# Designing an antibody against a phage connector protein

The target is the phage gp6-like head-tail connector protein from Spartinivicinus.

Target sequence: MLELNLVKKHLNIDEEITEDDAYVQVLIEAAIANFESTTQRPLVQDNPTDIAVVITREIEIGLLMLIGHWYNNRESVVIGGVVSELPLSTQTIWNKYRFKSL

Starting antibody Fv, numbered sequentially along each chain: VH: QVQLVQSGAEVKKPGASVKVSCKAFGYNFLLYKIHWVRQAPGQGLEWVGWINPASGVTNYAQKFQGRVTMTRDTSISTAYMELSRLRSDDTAVYYCARGLWPFYTIGIWGQGTMVTVSS VL: DIQMTQSPSSVSASVGDRVTIACRASESIGFYVNWYQQRPGKAPQLLIQAISVLHSGVPSRFSGSGSGTDFTLTINSLQPEDFATYYCQQYKNNLYTFGGGTKLEIK

Predicted complex (target, then binder):
Amino acid sequence: MLELNLVKKHLNIDEEITEDDAYVQVLIEAAIANFESTTQRPLVQDNPTDIAVVITREIEIGLLMLIGHWYNNRESVVIGGVVSELPLSTQTIWNKYRFKSL
Amino acid sequence: QVQLVQSGAEVKKPGASVKVSCKAFGYNFLLYKIHWVRQAPGQGLEWVGWINPASGVTNYAQKFQGRVTMTRDTSISTAYMELSRLRSDDTAVYYCARGLWPFYTIGIWGQGTMVTVSS
Amino acid sequence: DIQMTQSPSSVSASVGDRVTIACRASESIGFYVNWYQQRPGKAPQLLIQAISVLHSGVPSRFSGSGSGTDFTLTINSLQPEDFATYYCQQYKNNLYTFGGGTKLEIK
Repeated sequence: MLELNLVKKHLNIDEEITEDDAYVQVLIEAAIANFESTTQRPLVQDNPTDIAVVITREIEIGLLMLIGHWYNNRESVVIGGVVSELPLSTQTIWNKYRFKSL
Repeated sequence: QVQLVQSGAEVKKPGASVKVSCKAFGYNFLLYKIHWVRQAPGQGLEWVGWINPASGVTNYAQKFQGRVTMTRDTSISTAYMELSRLRSDDTAVYYCARGLWPFYTIGIWGQGTMVTVSS
Repeated sequence: DIQMTQSPSSVSASVGDRVTIACRASESIGFYVNWYQQRPGKAPQLLIQAISVLHSGVPSRFSGSGSGTDFTLTINSLQPEDFATYYCQQYKNNLYTFGGGTKLEIK
């Protein structure tokens, strides 16, 4: 499960340092929204369906990489939309979960 | 162990204000939005708004805009909802509830606070 | 704010029946729909998230479906513990709206 403390560990932020917690929370929400808008599929913890995708270790890594990219490039990030390009590794992962068209 | 404990019942006259408290236990208060939801006797659920405890940012249902103020005191892990210019149709049980992060569901509810507005 | 219109407002049914509850949004909300169950005198409990995903511990007789503006909750083979009030809830754009509720009563 993608929790704030796991994300902070990925960002190399000590648990007791809370200065950026609100910003990191926004980034986590934005990363999940990015997966959902890109794939058109809800991201869930368990009980997958034909459309809902369980957050796997692969997806978790994709989310962490995206959050890390945004955190380290703070001045160029726009929250709430798909304005910046996805890292290639994240894009590769998300593409696996898109519904295919004819 | 995760628990939200609310302040006691209130009786108010029309035109007054009420402030309900919600104290959080068993988790990091800053990590989860606190929602306020009310339910009039025999009626359905009505979302009032949420507060982000870390930032203090709020979002209110349009119906309550201008009458509701949500705040928090992070030093005591407590959220507050104040509703002003009360009228009889504000009589309801007011719940605070914590989100189930990160998926934006509402999952952990306080016991509710009855607010009665009568002349 | 997005309105959620829920129907019927109440339904009487017997144990073993199949019940369908409808919810309509005032605009397209994608998959941003949850369902809650509220037993008398209790706080609501999450039943289904994101149209169709059962919350942990929810029996498989519950299912959700829908798209766009029209969503349904279906209970197959009603059990005595299912007599409660059911609410749909949208959460698009971090704004939340409950439907008016459907009270499911034993016939």

All structures and effects on binding are computed estimates, untested by experiment.

## CDR-H3 and the light-chain surface

Q: Heavy Phe103 in CDR-H3 rests on target Leu43, Val44 and Gln45, while light framework Gln49 grazes Val44. Hypothetically, would heavy F103G/light Q49Y make binding worse or better?

A: Worse than the start, by prediction, with no reliable pose. Glycine may leave a hydrophobic patch uncovered, but either swap could be responsible. The start remains the current lead.

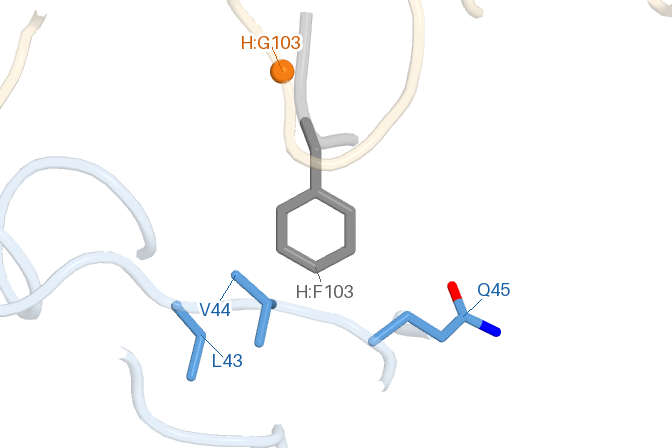
Heavy F103G beside target Leu43, Val44 and Gln45, with the old side chain gray, the new orange and the target blue. The close-ups each come from a single predicted structure, whose polar contacts are dashed; the discussion ignores those that don't recur across predictions.

Q: Light Val53 in CDR-L2 lies against target Val44 and Asn47. How does light Q49Y/V53I compare with the current lead?

A: Its predicted affinity falls short, and its placement is uncertain. Two larger side chains may crowd target Val44.

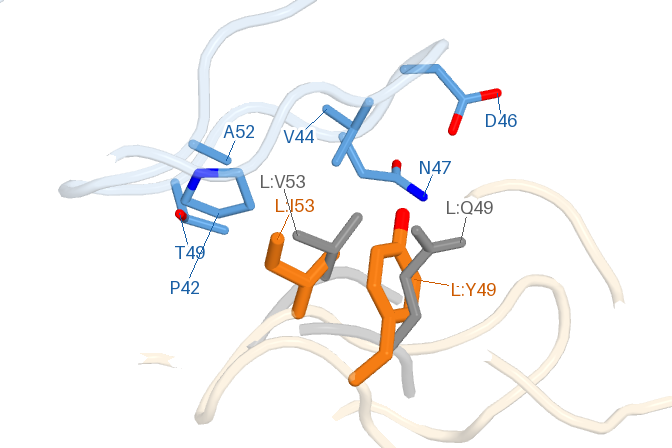
Light Q49Y/V53I near target Val44 and Asn47.

Q: Heavy Tyr104 in CDR-H3 brushes target Glu29, and light Phe31 in CDR-L1 covers target Glu36, Arg41 and Pro42. Does heavy Y104L/light F31W bind better?

A: No, it is predicted to bind worse. Tryptophan may be too bulky here, though no dependable pose confirms this.

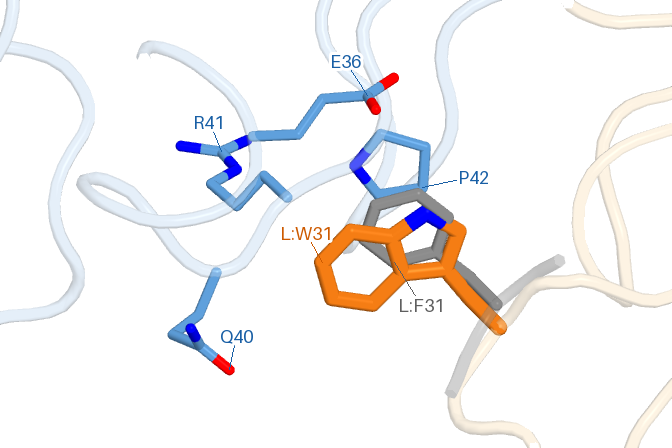
Light F31W beside target Glu36, Arg41 and Pro42.

Q: Is the interaction likely to be reinforced by heavy F103L/light V53M, which replaces two residues resting on target Val44?

A: No, the prediction is that it is undermined, and the new contacts are unresolved. Both swaps stay hydrophobic, suggesting that shape also matters.

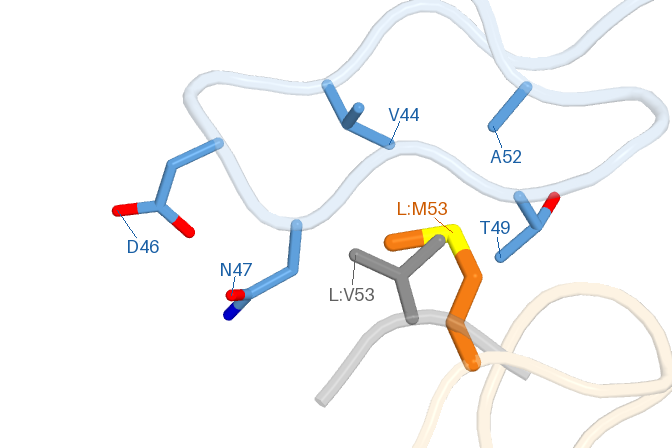
Light V53M near target Val44 and Asn47.

Q: Light Tyr32 in CDR-L1 skims target Glu36, as heavy Tyr104 skims target Glu29. Would heavy Y104H/light Y32R make binding worse or better?

A: Better, as modelled, and this becomes the current lead. Heavy His104 grazes target Glu36, while light Arg32 finds no lasting partner. These contacts explain little, though positive charge may suit the acidic surface.

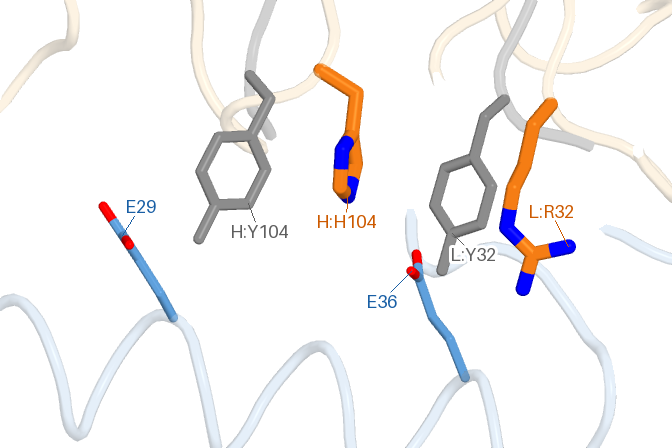
Heavy Y104H/light Y32R with target Glu29 and Glu36.

## CDR-H1 and the light-chain loops

Q: Heavy Tyr32 in CDR-H1 brushes target Gln25, and light Phe31 now covers target Glu36 and Gln40 through Pro42. How does heavy Y32H/light F31L compare with the current lead?

A: It falls short in computed affinity and has no clear pose. Leucine may be a poor substitute for the flat ring.

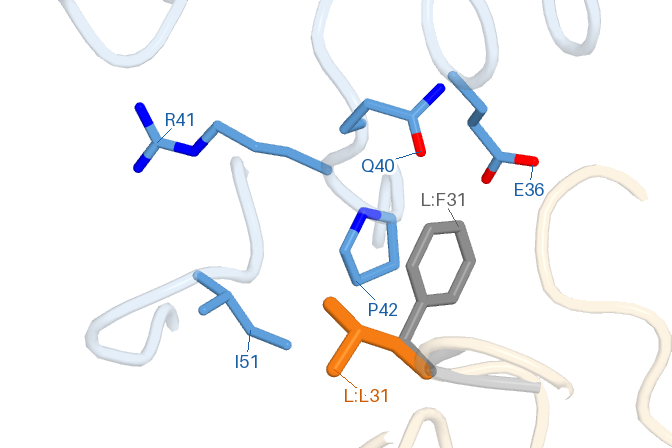
Light F31L, laid onto the earlier pose, near target Gln40, Arg41 and Pro42.

Q: Heavy Asn28 in CDR-H1 just reaches target Leu4, while light Val53 sits against target Val44, Asn47 and Thr49. Does heavy N28A/light V53N bind better?

A: No, predicted binding is far worse, and the antibody cannot be placed confidently. A polar amide probably suits target Val44 less than valine does.

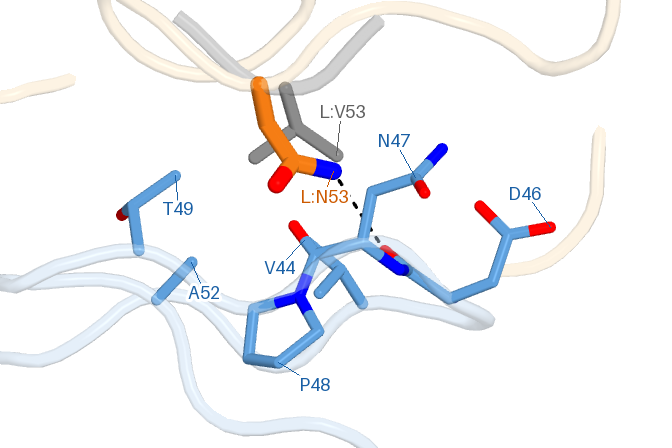
Light V53N near target Val44, Asn47 and Thr49.

Q: Return to heavy Tyr32, beside target Gln25, and light Phe31, on the patch around target Pro42. Is heavy Y32W/light F31S likely to reinforce the interaction?

A: No, it is expected to undermine it severely. No trustworthy pose emerges, but small, polar serine would presumably forfeit the ring's packing.

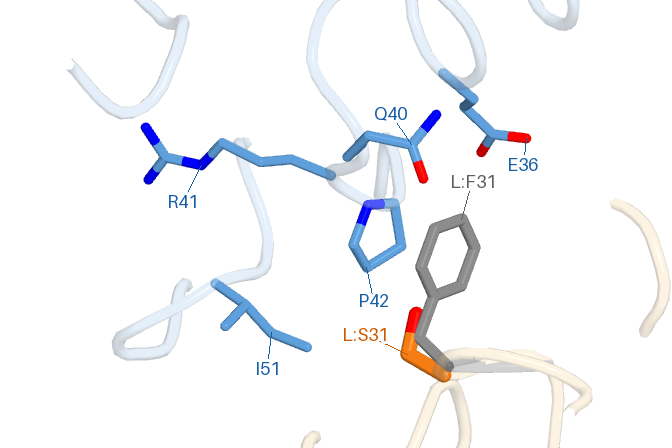
Light F31S, laid onto the earlier pose, near target Gln40, Arg41 and Pro42.

## CDR-H2, CDR-H3 and the light framework

Q: Heavy His104 lightly touches target Glu36, and light Gln49 skims target Leu43 and Val44. Hypothetically, would heavy H104R/light Q49Y make binding worse or better?

A: Worse, by prediction. Heavy Arg104 forms a salt bridge with target Glu36 and light Tyr49 packs against target Val44, so the contacts do not explain the loss.

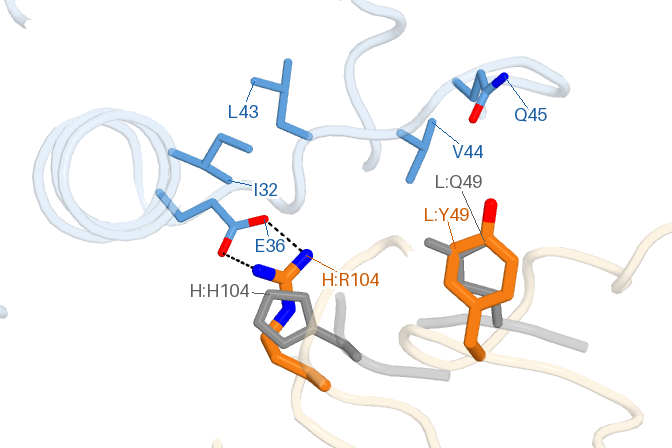
Heavy H104R/light Q49Y with target Glu36, Leu43 and Val44.

Q: Heavy Ala54 in CDR-H2 rests on target Ala22, and heavy His104 still grazes target Glu36. How does heavy A54I/H104R compare with the current lead?

A: It outperforms the current lead in predicted affinity and replaces it. Heavy Ile54 spans target Asp21, Ala22 and Gln25. Heavy Arg104 pairs with target Glu36 and hydrogen-bonds to the Leu43 backbone. Wider packing and charge pairing together seem to outweigh a lost backbone hydrogen bond between heavy Leu31 and target Gln25.

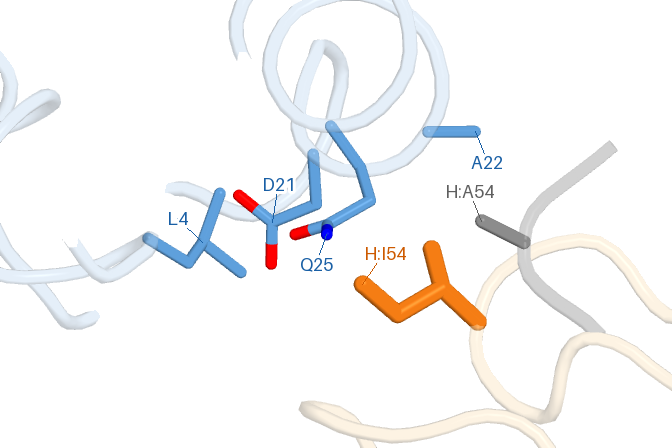
Heavy A54I beside target Asp21, Ala22 and Gln25.

Q: Light Gln49 makes only glancing contact with target Val44. Does the antibody bind better with light Q49W alone?

A: No, far worse in the model, with no settled pose. Every round with tyrosine here also loses, suggesting that aromatic rings fit this position poorly.

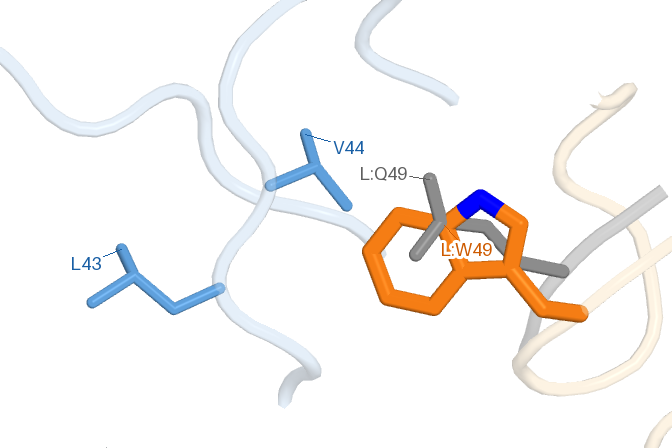
Light Q49W beside target Leu43 and Val44.

Q: Heavy Ser55 in CDR-H2 brushes target Ala22, and heavy Phe103 now lies on target Ile28, Glu29 and Ile32. Is heavy S55R/F103W likely to reinforce the interaction?

A: No, it is predicted to weaken it. Heavy Arg55 still only brushes target Ala22. Heavy Trp103 covers target Ile32, Leu43, Val44 and Gln45, while heavy Trp101 gives up target Ile32, Val44 and Gln45 for Ile28. The two tryptophans may compete for one surface.

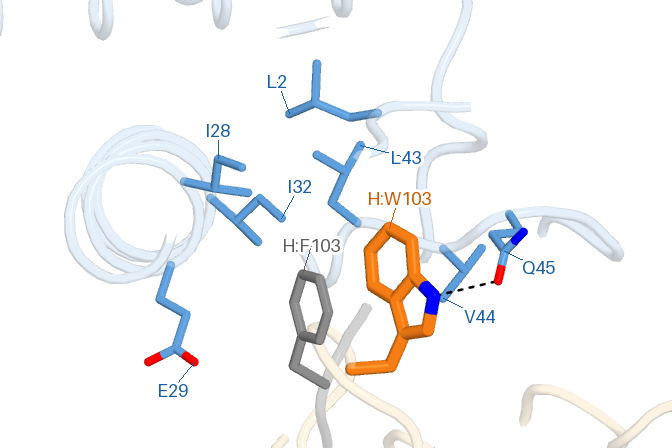
Heavy F103W among target Ile28, Ile32, Leu43, Val44 and Gln45.

Q: Heavy Asn52 in CDR-H2 has no consistent target contact. Would heavy N52L make binding worse or better?

A: Better, by prediction, so the swap is kept. Heavy Leu52 only skims target Gln25 and Glu29, and heavy Trp101 loses its packing against target Val44. Leucine may add some nonpolar coverage, but the contacts leave the gain largely unexplained.

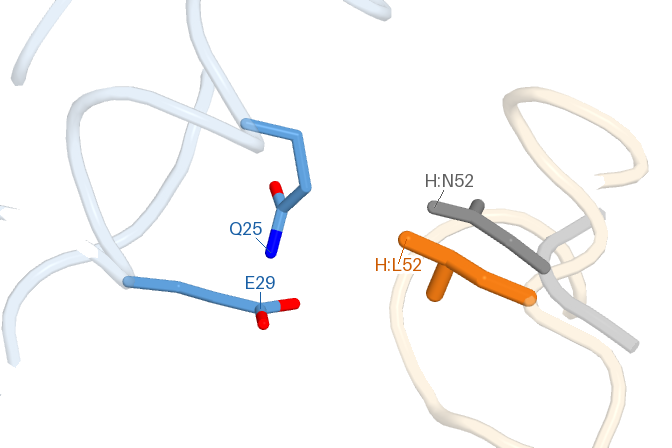
Heavy N52L near target Gln25 and Glu29.

## CDR-L2 and the loops across the interface

Q: Light Ala50 in CDR-L2 nestles against target Pro42. How does light A50M compare with the current lead?

A: Its computed affinity falls far short, and its pose is doubtful. The space probably fits a methyl group but not methionine's long chain.

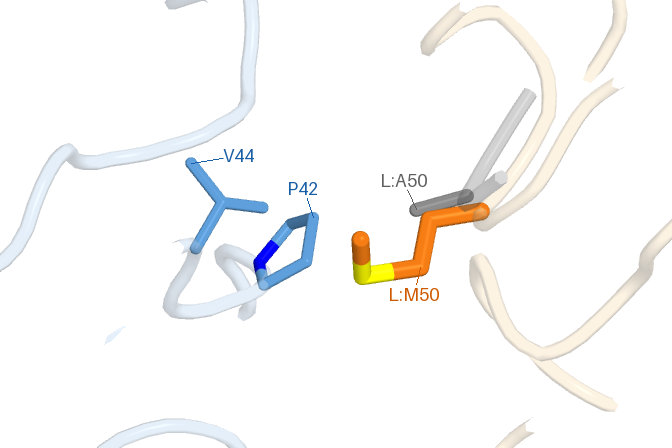
Light A50M beside target Pro42 and Val44.

Q: Heavy Arg104 holds target Glu36 and Leu43. In CDR-L2, light Ser52 grazes target Thr49, and light Leu54 makes a backbone hydrogen bond to target Asn47. Does heavy R104I/light S52D/light L54Y bind better?

A: No, predicted binding is far worse. Light Asp52 packs against and hydrogen-bonds to target Thr49, and heavy Trp101 regains target Val44. However, heavy Ile104 has no steady partner, light Tyr54 merely brushes target Asn47, and light Val53 stops packing there. Losing the salt bridge and backbone bonds probably outweighs the gains.

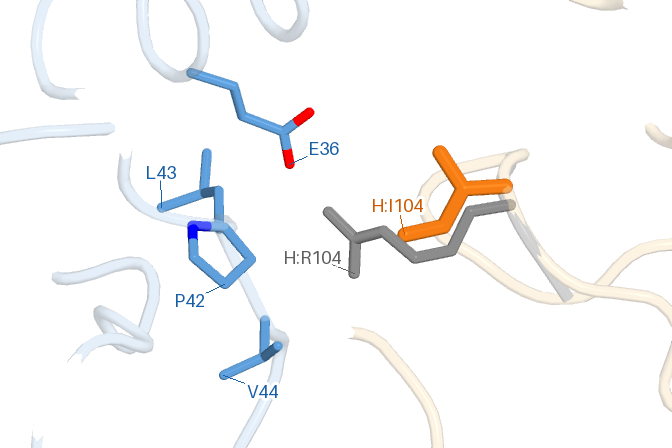
Heavy R104I near target Glu36 and Leu43.

Q: Heavy Lys33 in CDR-H1 just touches target Glu29, while light Asn94 in CDR-L3 has no regular target contact. Is heavy K33N/light N94G likely to reinforce the interaction?

A: No, it is expected to undermine it. Neither new residue steadily engages the target. Removing positive charge near target Glu29 may hurt, as may glycine's flexibility.

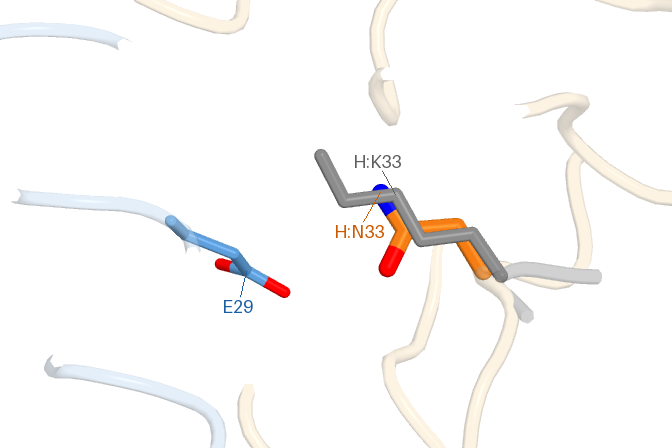
Heavy K33N near target Glu29.

Q: In CDR-H2, heavy Ser55 grazes target Ala22 and heavy Val57 lacks a steady contact. Light Ile51 in CDR-L2 skims the target's own Ile51. Would heavy S55A/heavy V57I/light I51L make binding worse or better?

A: Better, as modelled, and all three swaps are kept. Light Leu51 and light Phe31 now pack against target Ile51, while heavy Ala55 and Ile57 brush target Ala22 and Val26, respectively. Added hydrophobic packing may help, though no swap is isolated.

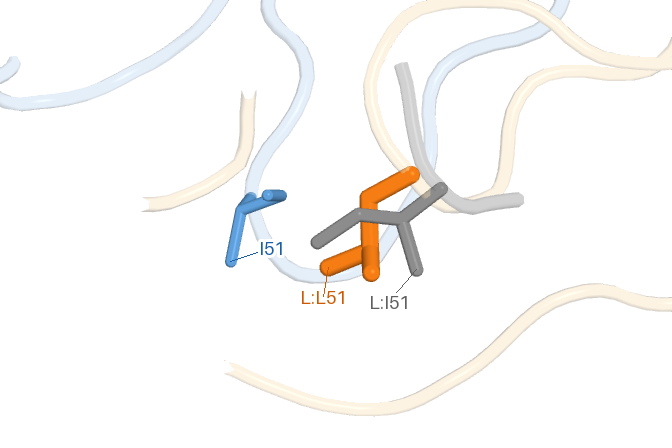
Light I51L beside target Ile51.

## The whole interface

The best design carries heavy N52L/A54I/S55A/V57I/Y104R and light Y32R/I51L. It is predicted to bind far better than the start, with moderate confidence in the modelled interface.

Its sequence: VH: QVQLVQSGAEVKKPGASVKVSCKAFGYNFLLYKIHWVRQAPGQGLEWVGWILPIAGITNYAQKFQGRVTMTRDTSISTAYMELSRLRSDDTAVYYCARGLWPFRTIGIWGQGTMVTVSS VL: DIQMTQSPSSVSASVGDRVTIACRASESIGFRVNWYQQRPGKAPQLLIQALSVLHSGVPSRFSGSGSGTDFTLTINSLQPEDFATYYCQQYKNNLYTFGGGTKLEIK

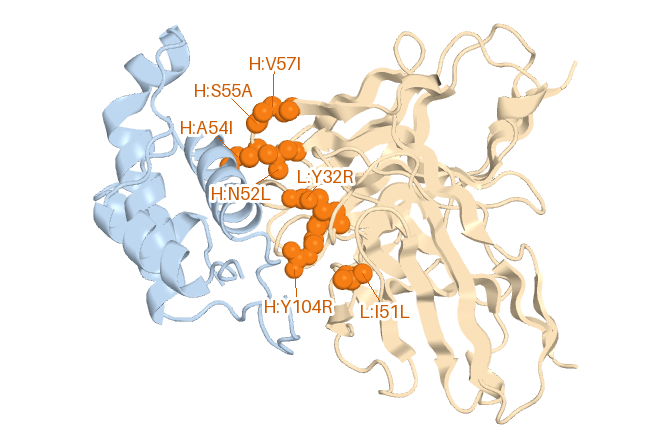
The final complex, with the target pale blue, the antibody pale orange and side chains that differ from the start as orange spheres.

The predictions favor hydrophobic packing along the target's helices: heavy Leu31 on target Leu4, heavy Ile54 around target Ala22, and heavy Trp101, Pro102 and Phe103 around target Ile32. Leucine is preferred to asparagine at heavy 52. Positive side chains complement the acids, with heavy Lys33 facing target Glu29 and heavy Arg104 facing target Glu36.

Against the target's loop, they favor closely fitting nonpolar residues: light Phe31 and small Ala50 at target Pro42, light Leu51 at target Ile51, and light Val53 at target Val44. Light Leu54 adds a backbone hydrogen bond to target Asn47.

They most clearly disfavor tryptophan at light 49 and methionine at light 50. Variants that put tyrosine at light 49, replace light Phe31, light Val53 or heavy Phe103, or remove the charge of heavy Lys33 or Arg104 also fare worse, though each of those changes comes with another swap.